The target is a thioredoxin family protein from Actinomycetes.

Target sequence: MRVQLLVIEDCPNSAVASNRLEAAFKLLGIDGASVVHRVMKTSADVLGTEFAGSPTITVDGLDLFPSTPTEELTCRVYSTPLGLQGAPTVEQLAAAFTARGLRKR

Starting nanobody, numbered sequentially along its chain: QVQLQESGGGLVQAGGSLRLSCTTSGFTFNSIGISWFRQAPGEEREFVGEIFFYNGGTRYADSVKGRFTISRDNAKNTFYLQMNSLKTEDTAVYYCARGKGNYYGSTKLSNYDPWGQGTQVTVSS

Backbone model:
């Protein structure tokens, strides 16, 4: 299982997403999971990815929260039970990983 | 309904500073944030910067980074654009807008509603 965090430079939501991913792995008992961070600096960096705004989280190259990809280097809006945010909640992340069958092995 | 109104525009010499205000009515817990745009004569509106409500995070266009700062007052109904080290190319009408849709900080103007009326900033040499 390969988790990637696709971000733009200077996005204030990148650290939020990274921290929430770590917390979600802890809730699921997934120790030692690594997340590959990819910084999108140009529109060309986005080609061949599922980038849909910063941050986008992919598992094995597929967007964990399916959305329309974009070539624009911009921030992404997530709908959460707590309102609009720049990253999914820890609970949303844990649920999305569980739905993909991810758990401690 | 959310309404936005800018104020604080005026004439300033290059190298000077100016602070714009954007006052919101109808609080915005279902909003991602407030963005500042500017439009020079004959140009399209361009992104200046943004603030996210949920975490207070900010992001700026490269042309203003390090010179402009966005902040929010304690009552959380007024947003400021502090403009320092102003240049003649900063001359424009400045707008605040509330983000809507799946992207924020985008140049697509349809991702913002409502918009303020704008306030003129003129930077003289």
């Amino acid at each position: 299982m390969r988790v990637q965090l696709l971000v733009i430079e200077d996005c204030p939501n990148s650290a939020v997403a990274s921290n929430r991913l770590e917390a979600a792995f802890k809730l699921l008992g997934i120790d030692g999971a690594s997340v590959v961070h990819r910084v999108m600096k140009t529109s060309a960096d986005v080609l061949g990815t599922e980038f849909a705004g910063s941050p986008t989280i992919t598992v094995d190259g597929l967007d964990l929260f399916p959305s329309t990809p974009t070539e624009e280097l911009t921030c992404r809006v997530y709908s959460t039970p707590l309102g609009l945010q720049g990253a999914p909640t820890v609970e949303q992340l844990a649920a999305a990983f569980t739905a993909r069958g991810l758990r401690k092995r | 309904q959310v309404q936005l109104q800018e104020s604080g525009g005026g004439l300033v010499q290059a190298g000077g500073s100016l602070r714009l205000s954007c006052t919101t009515s109808g609080f915005t817990f279902n909003s991602i944030g407030i963005s500042w745009f500017r439009q020079a004569p004959g140009e399209e509106r361009e992104f200046v910067g943004e603030i996210f409500f949920y975490n207070g995070g900010t992001r700026y266009a490269d042309s203003v980074k390090g010179r402009f700062t966005i902040s929010r007052d304690n009552a959380k109904n007024t947003f400021y654009l502090q403009m320092n080290s102003l240049k003649t190319e900063d001359t424009a009408v400045y707008y605040c807008a509330r983000g809507k849709g799946n992207y924020y900080g985008s140049t697509k103007l349809s991702n913002y509603d409502p918009w303020g009326q704008g306030t003129q900033v003129t930077v003289s040499s």

All structures and all gains or losses in binding described here are computational predictions, and none has been checked by experiment.

Q: The binder's F52, in CDR2, rests against target P12 and C75, while T107, in CDR3, hydrogen-bonds through its backbone to target E72. What does F52->L/T107->I do?

A: The mutant is far inferior by the score, so the starting design remains the parent, the best design so far. No reliable binding pose emerges. Losing either an aromatic ring or a hydroxyl could be responsible.

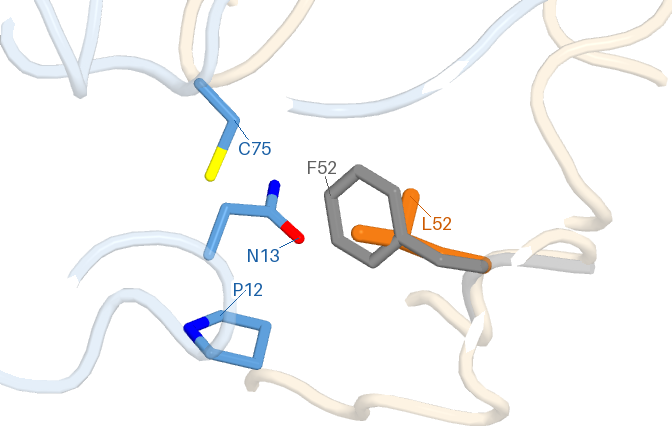
F52->L is overlaid on the parent's pose near target P12, N13 and C75, with the old side chain gray, the new one orange and target residues blue. In every panel, a dashed line is a polar contact in that particular model; some don't hold up in repeat predictions, and the text doesn't count them.

Q: The binder's N30, in CDR1, only grazes target L84, and N55, in CDR2, lightly brushes target P12, N13 and V16. How does N30->F/N55->R fare?

A: By the score it is far inferior to the parent, and it cannot be placed on the target with confidence. Both mutations replace a small amide with something much larger, which may crowd the interface or disturb the loops.

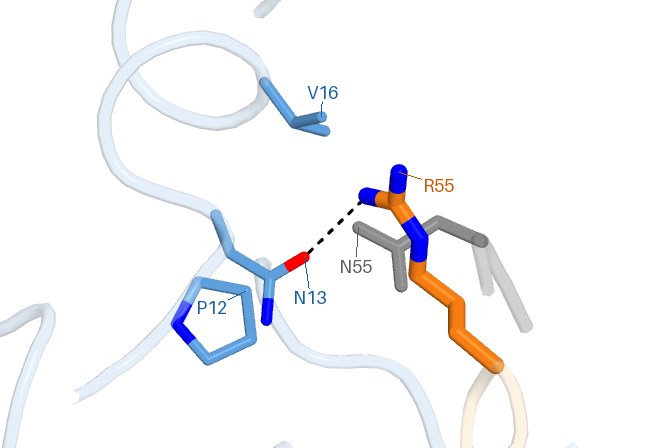
N55->R is shown beside target P12, N13 and V16.

Q: In CDR3, the binder's Y104 uses its backbone to hydrogen-bond with target T74 and the backbone of target C75. What happens with Y104->W?

A: This mutant is superior by the score and becomes the parent. W104 keeps the backbone bonds and adds packing against target P12, C75 and V77. The broader indole ring plausibly covers this nonpolar patch better than tyrosine does.

Other contacts shift too, and may contribute. The binder's F52 leaves target P12 and gains V77 and G86, its R59 meets target D10, and its I32 loses target L84 and Q85.

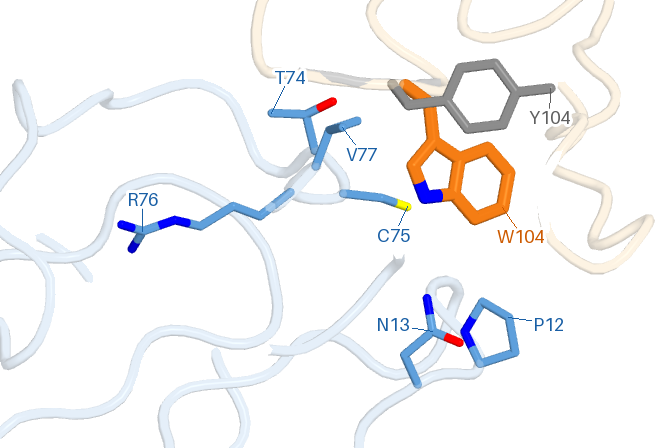
Y104->W is shown with target P12, N13 and the stretch from T74 to V77.

Q: The binder's F52 now lies against target V77, Q85 and G86. What does F52->L do on its own?

A: It is inferior by the score, by a wide margin, and yields no dependable pose. Leucine is also hydrophobic, so that property alone seems insufficient. A flat ring probably fits better against target G86, where the lack of a side chain leaves the backbone accessible.

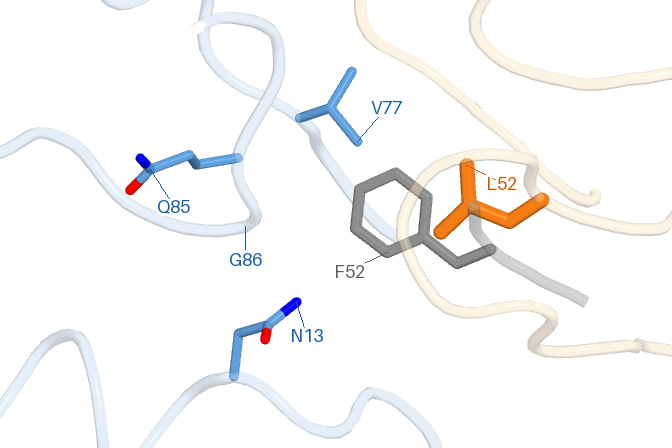
F52->L appears among target N13, V77, Q85 and G86.

Q: The binder's Y103, in CDR3, contacts target A52, G53, T70 and T74 and hydrogen-bonds to the backbone of T68. Its neighbor W104 covers target P12, C75 and V77. What comes of Y103->F/W104->V?

A: The pair is far inferior by the score, with no convincing complex predicted. Phenylalanine lacks the hydroxyl that presumably bonds to target T68, and valine is much shorter than tryptophan. Either loss could explain the result.

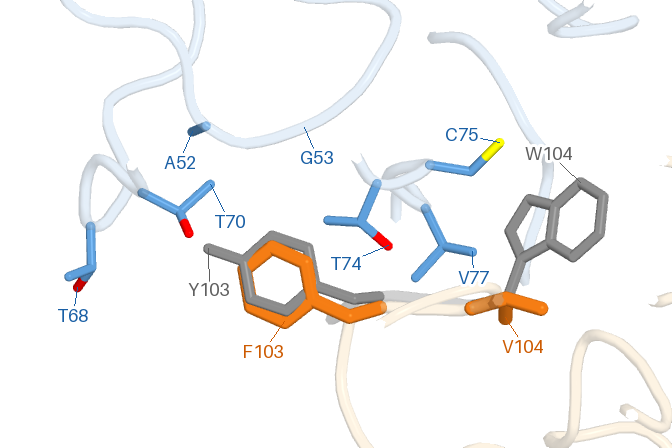
Y103->F/W104->V is shown with target A52, G53, T68, T70, T74, C75 and V77.

Q: The binder's S31, in CDR1, just skims target L84, while W104 has its packing on target P12, C75 and V77. Where does S31->I/W104->M land?

A: It is about level with the parent by the score and is not carried forward. I31 still hardly reaches target L84. M104 retains the backbone bonds to target T74 and C75 but loses the packing. The binder's I32 regains target L84 and Q85, its F52 trades target V77 and G86 for P12, and its R59 loses a salt bridge with target D10.

The regained contacts may offset the losses, so the indole appears dispensable, at least alongside I31.

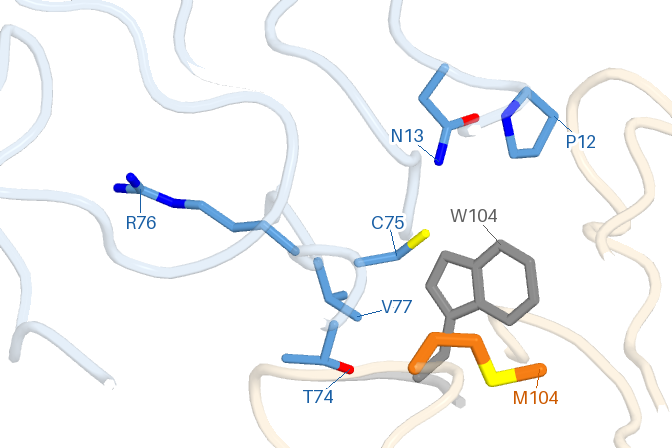
W104->M is shown with target P12, N13 and T74 through V77.

Q: The binder's I32, in CDR1, touches target V77, and Y54, in CDR2, leans on target L84 and Q85. What is the effect of I32->T/Y54->F?

A: The result is superior by the score, and both mutations join the parent. T32 still touches target V77, while F54 keeps target Q85 but no longer packs against L84. No new contact explains the gain, and neither mutation can be credited alone. Slightly smaller side chains of similar shape may simply settle more comfortably here.

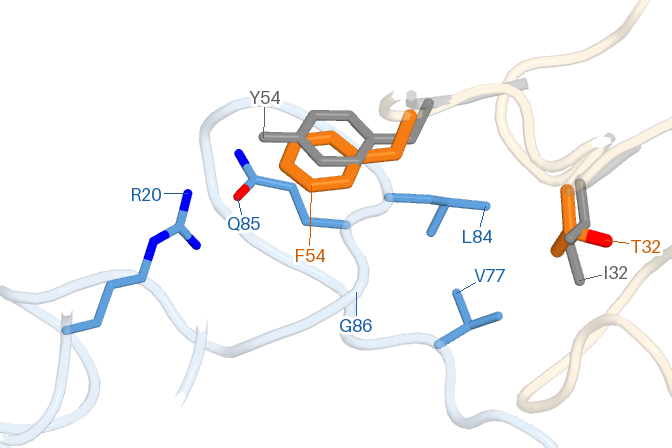
I32->T/Y54->F is shown near target R20, V77, L84, Q85 and G86.

Q: The binder's T32 sits against target V77. In CDR3, S106 hydrogen-bonds to target E72 and, through its backbone, to target T74. How does T32->W/S106->K compare?

A: By the score this mutant is far inferior, and its placement on the target is uncertain. Tryptophan may be too bulky for position 32. Lysine could in principle pair with target E72, but it may be too long to replace serine's close hydrogen bond.

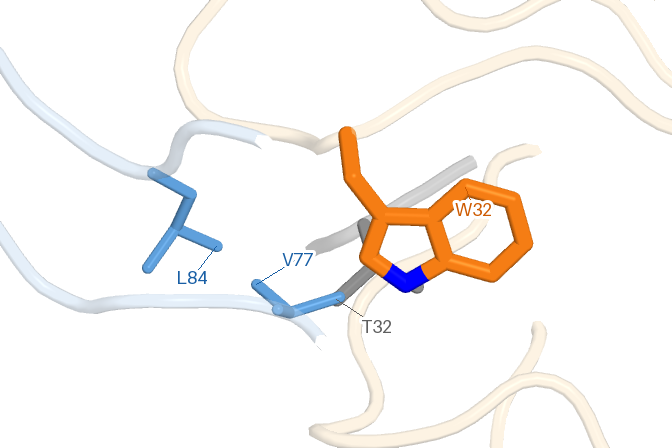
T32->W is shown next to target V77 and L84.

Q: The binder's N30 makes only glancing contact with target L84. What follows from the single mutation N30->M?

A: The mutant is far inferior by the score. M30 makes the same faint contact with target L84, so the contacts do not explain the drop. One possibility is that asparagine helps shape CDR1, since it often supports turns in ways methionine cannot.

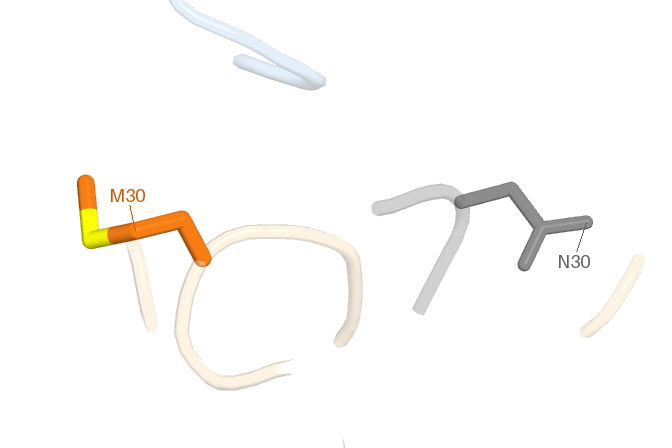
N30->M is shown with the parent overlaid on the mutant's pose and no target residue near enough to draw.

Q: The binder's N30 is at the fringe of target L84, and G101, in CDR3, scarcely meets target V77. What about N30->S/G101->Y?

A: It too is far inferior by the score, and no trustworthy pose is found. Glycine permits backbone angles that tyrosine disfavors, so CDR3 may be distorted. However, every mutant so far that replaces N30 has fared badly, and losing that asparagine could be enough.

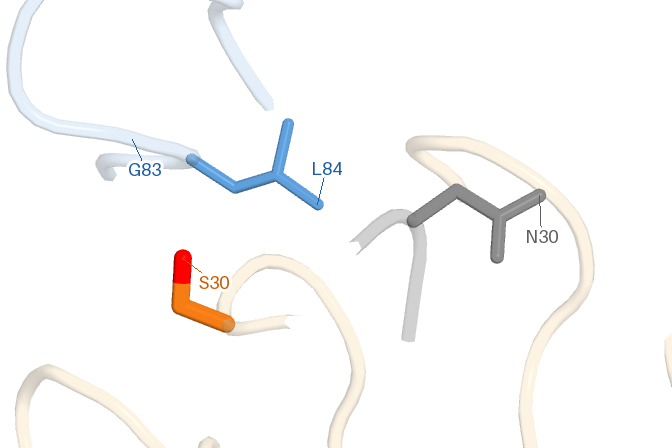
N30->S is overlaid on the parent's pose near target G83 and L84.

Q: In CDR3, the binder's N102 forms a backbone-to-backbone hydrogen bond with target V77. What does N102->W change?

A: It leaves the design far inferior by the score, without a well-defined binding mode. Tryptophan has the same backbone groups, but they can bond only if the loop stays in position. The large ring probably crowds the target or bends CDR3 out of line.

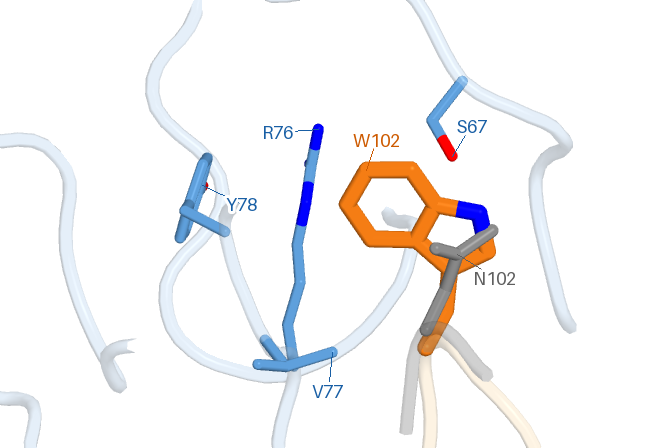
N102->W is shown among target S67, R76, V77 and Y78.

Q: Further along CDR3, the binder's N111 is only just in contact with target E72. How does N111->R turn out?

A: By the score it is essentially unchanged, and the parent keeps N111. R111 does form a salt bridge with target E72. The attraction may be canceled by the cost of stripping water from the charges and immobilizing a flexible side chain.

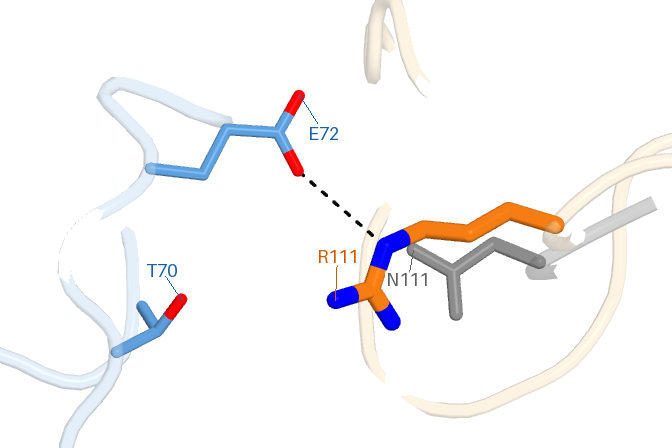
N111->R is shown beside target T70 and E72.

Q: The binder's T32 packs against target V77, as isoleucine did before it. What happens with T32->L?

A: Leucine is far inferior by the score, and the complex can no longer be modelled confidently. Size alone is an unlikely reason, because leucine and isoleucine are isomers. Threonine and isoleucine both branch at the beta carbon, next to the backbone, whereas leucine branches further out. That difference in shape may be what matters.

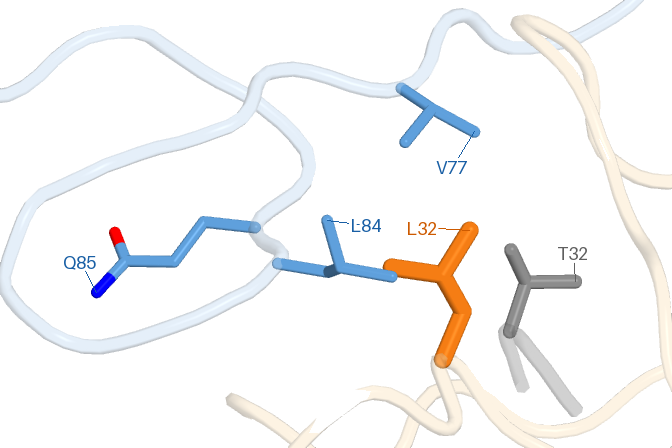
T32->L appears with target V77, L84 and Q85.

Q: The binder's T107 hydrogen-bonds to target E72 through both backbone and side chain, and its CDR3 neighbor K108 rests against the same glutamate. What does T107->Y/K108->N do?

A: This mutant is far inferior to the parent by the score and has no reliable pose. Tyrosine holds its hydroxyl much further out than threonine does, while asparagine removes a positive charge beside target E72. Either could upset the contacts around that residue.

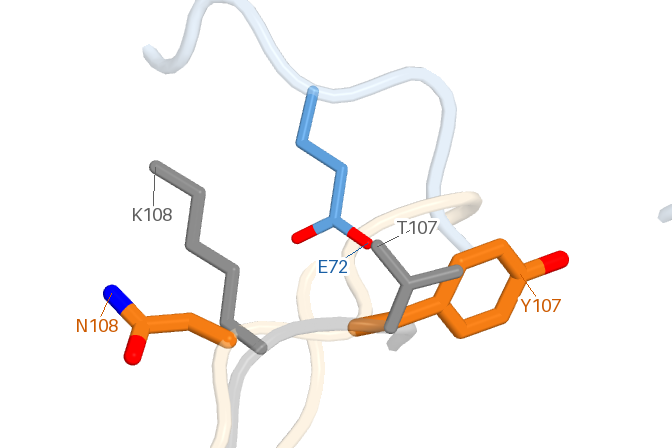
T107->Y/K108->N is overlaid on the parent's pose at target E72.

Q: The binder's F29, in CDR1, only brushes target L84. In CDR2, R59 packs and forms a salt bridge with target D10, and hydrogen-bonds to the backbone of target L73. How does F29->S/R59->K fare?

A: It is superior by the score and becomes the parent. S29 remains marginal to target L84. K59 lies against target D10, C11 and C75, without arginine's salt bridge or hydrogen bond. The slimmer lysine may fit this spot better, although an effect of S29 on CDR1 cannot be excluded.

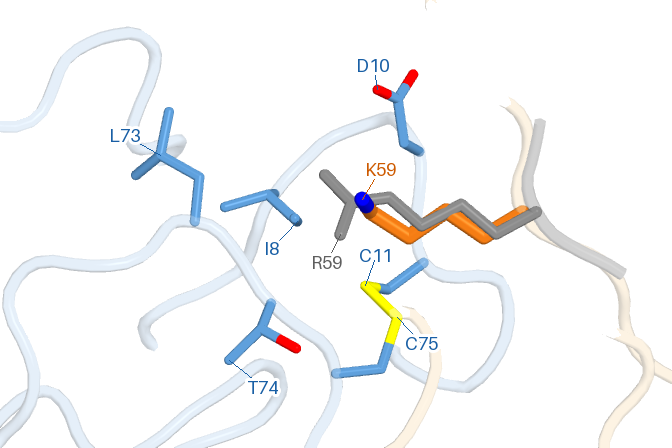
R59->K is shown with target I8, D10, C11 and L73 through C75.

Q: The binder's Y103 contacts target G53, T70 and T74 and bonds to the backbone of T68. Its W104 covers target P12, C75 and V77, with backbone bonds to T74 and C75. What results from Y103->T/W104->M?

A: By the score the mutant is far inferior, and no pose is predicted with confidence. M104 was tolerated alongside I31 in an earlier parent, so suspicion falls on T103, though it is not tested alone. Threonine is probably too short to reproduce the ring's packing or reach target T68.

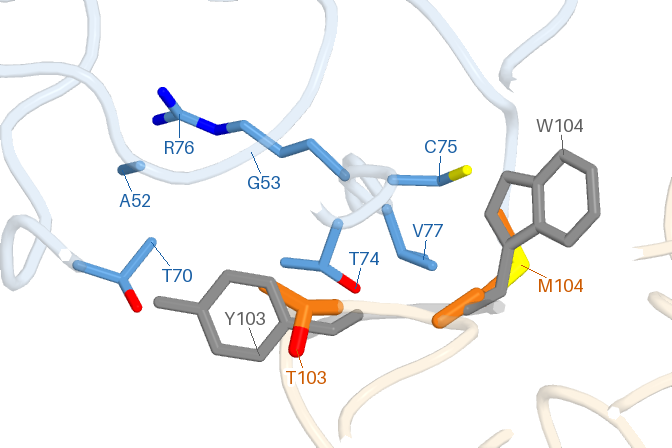
Y103->T/W104->M is shown with target A52, G53, T70 and T74 through V77.

Q: The binder's S106 bonds to target E72 through its side chain and to target T74 through its backbone. What is the effect of S106->Y?

A: The mutant is inferior by the score, again by a large margin, and lacks a credible pose. Keeping a hydroxyl is evidently not enough. The site probably needs a small residue, which would also fit the earlier result with K106.

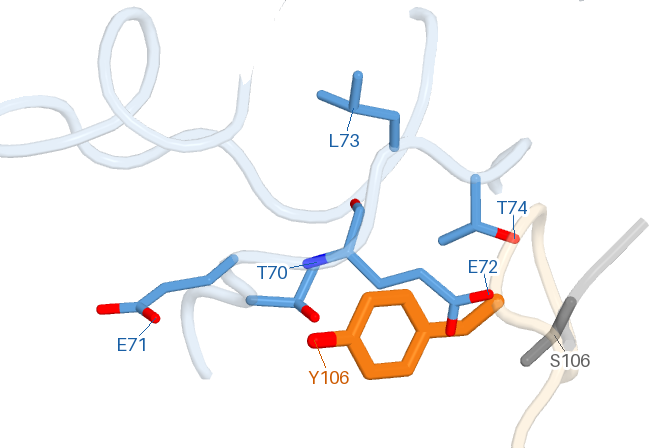
S106->Y is overlaid on the parent's pose beside target T70 through T74.

The best design overall carries F29->S/I32->T/Y54->F/R59->K/Y104->W. It is far superior to the starting nanobody by the score, and its interface is predicted with confidence.

Final sequence: QVQLQESGGGLVQAGGSLRLSCTTSGFTSNSTGISWFRQAPGEEREFVGEIFFFNGGTKYADSVKGRFTISRDNAKNTFYLQMNSLKTEDTAVYYCARGKGNYWGSTKLSNYDPWGQGTQVTVSS

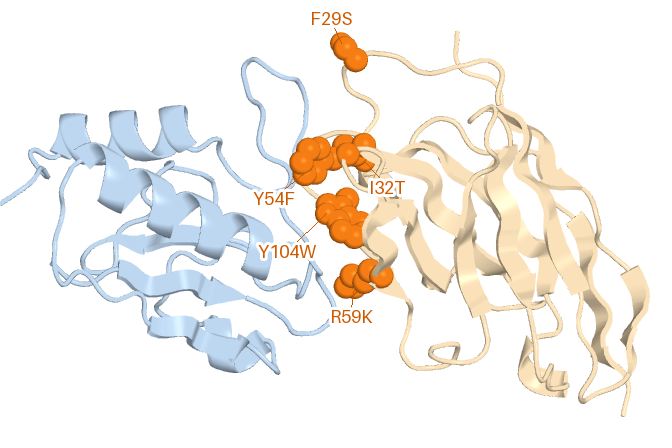
The whole final complex is shown with the target pale blue, the binder pale orange and the side chains that differ from the start as orange spheres.

The predictions favor a binder whose CDR3 follows the target loop from T68 to V77, with backbone hydrogen bonds from binder positions 102, 104, 106 and 107. Tyrosine at 103 supplies both packing and a bond to target T68. Tryptophan is preferred to tyrosine at 104, over target P12, C75 and V77, although methionine holds level in one pairing. Around target E72, the favored arrangement is the binder's small, polar S106 and T107, with K108 alongside.

Elsewhere on the binder, the predictions favor an aromatic F52 against target V77, Q85 and G86, and a compact, beta-branched residue at 32 beside target V77. F54 on target Q85 and K59 on target D10, C11 and C75 also suit the site, though each arrives with a second mutation. The binder's N55 hydrogen-bonds to target N13, and its framework K65 forms a salt bridge with target D10. Framework D62 places a like charge near that same aspartate, a possible liability that remains untested.

The predictions argue against leucine at binder positions 32 or 52, bulky rings at 102 or 106, and replacing N30, despite how little it touches the target. An extra salt bridge from position 111 brings no clear gain in predicted binding. On this surface, they favor side chains that fit closely while preserving the backbone bonds of CDR3.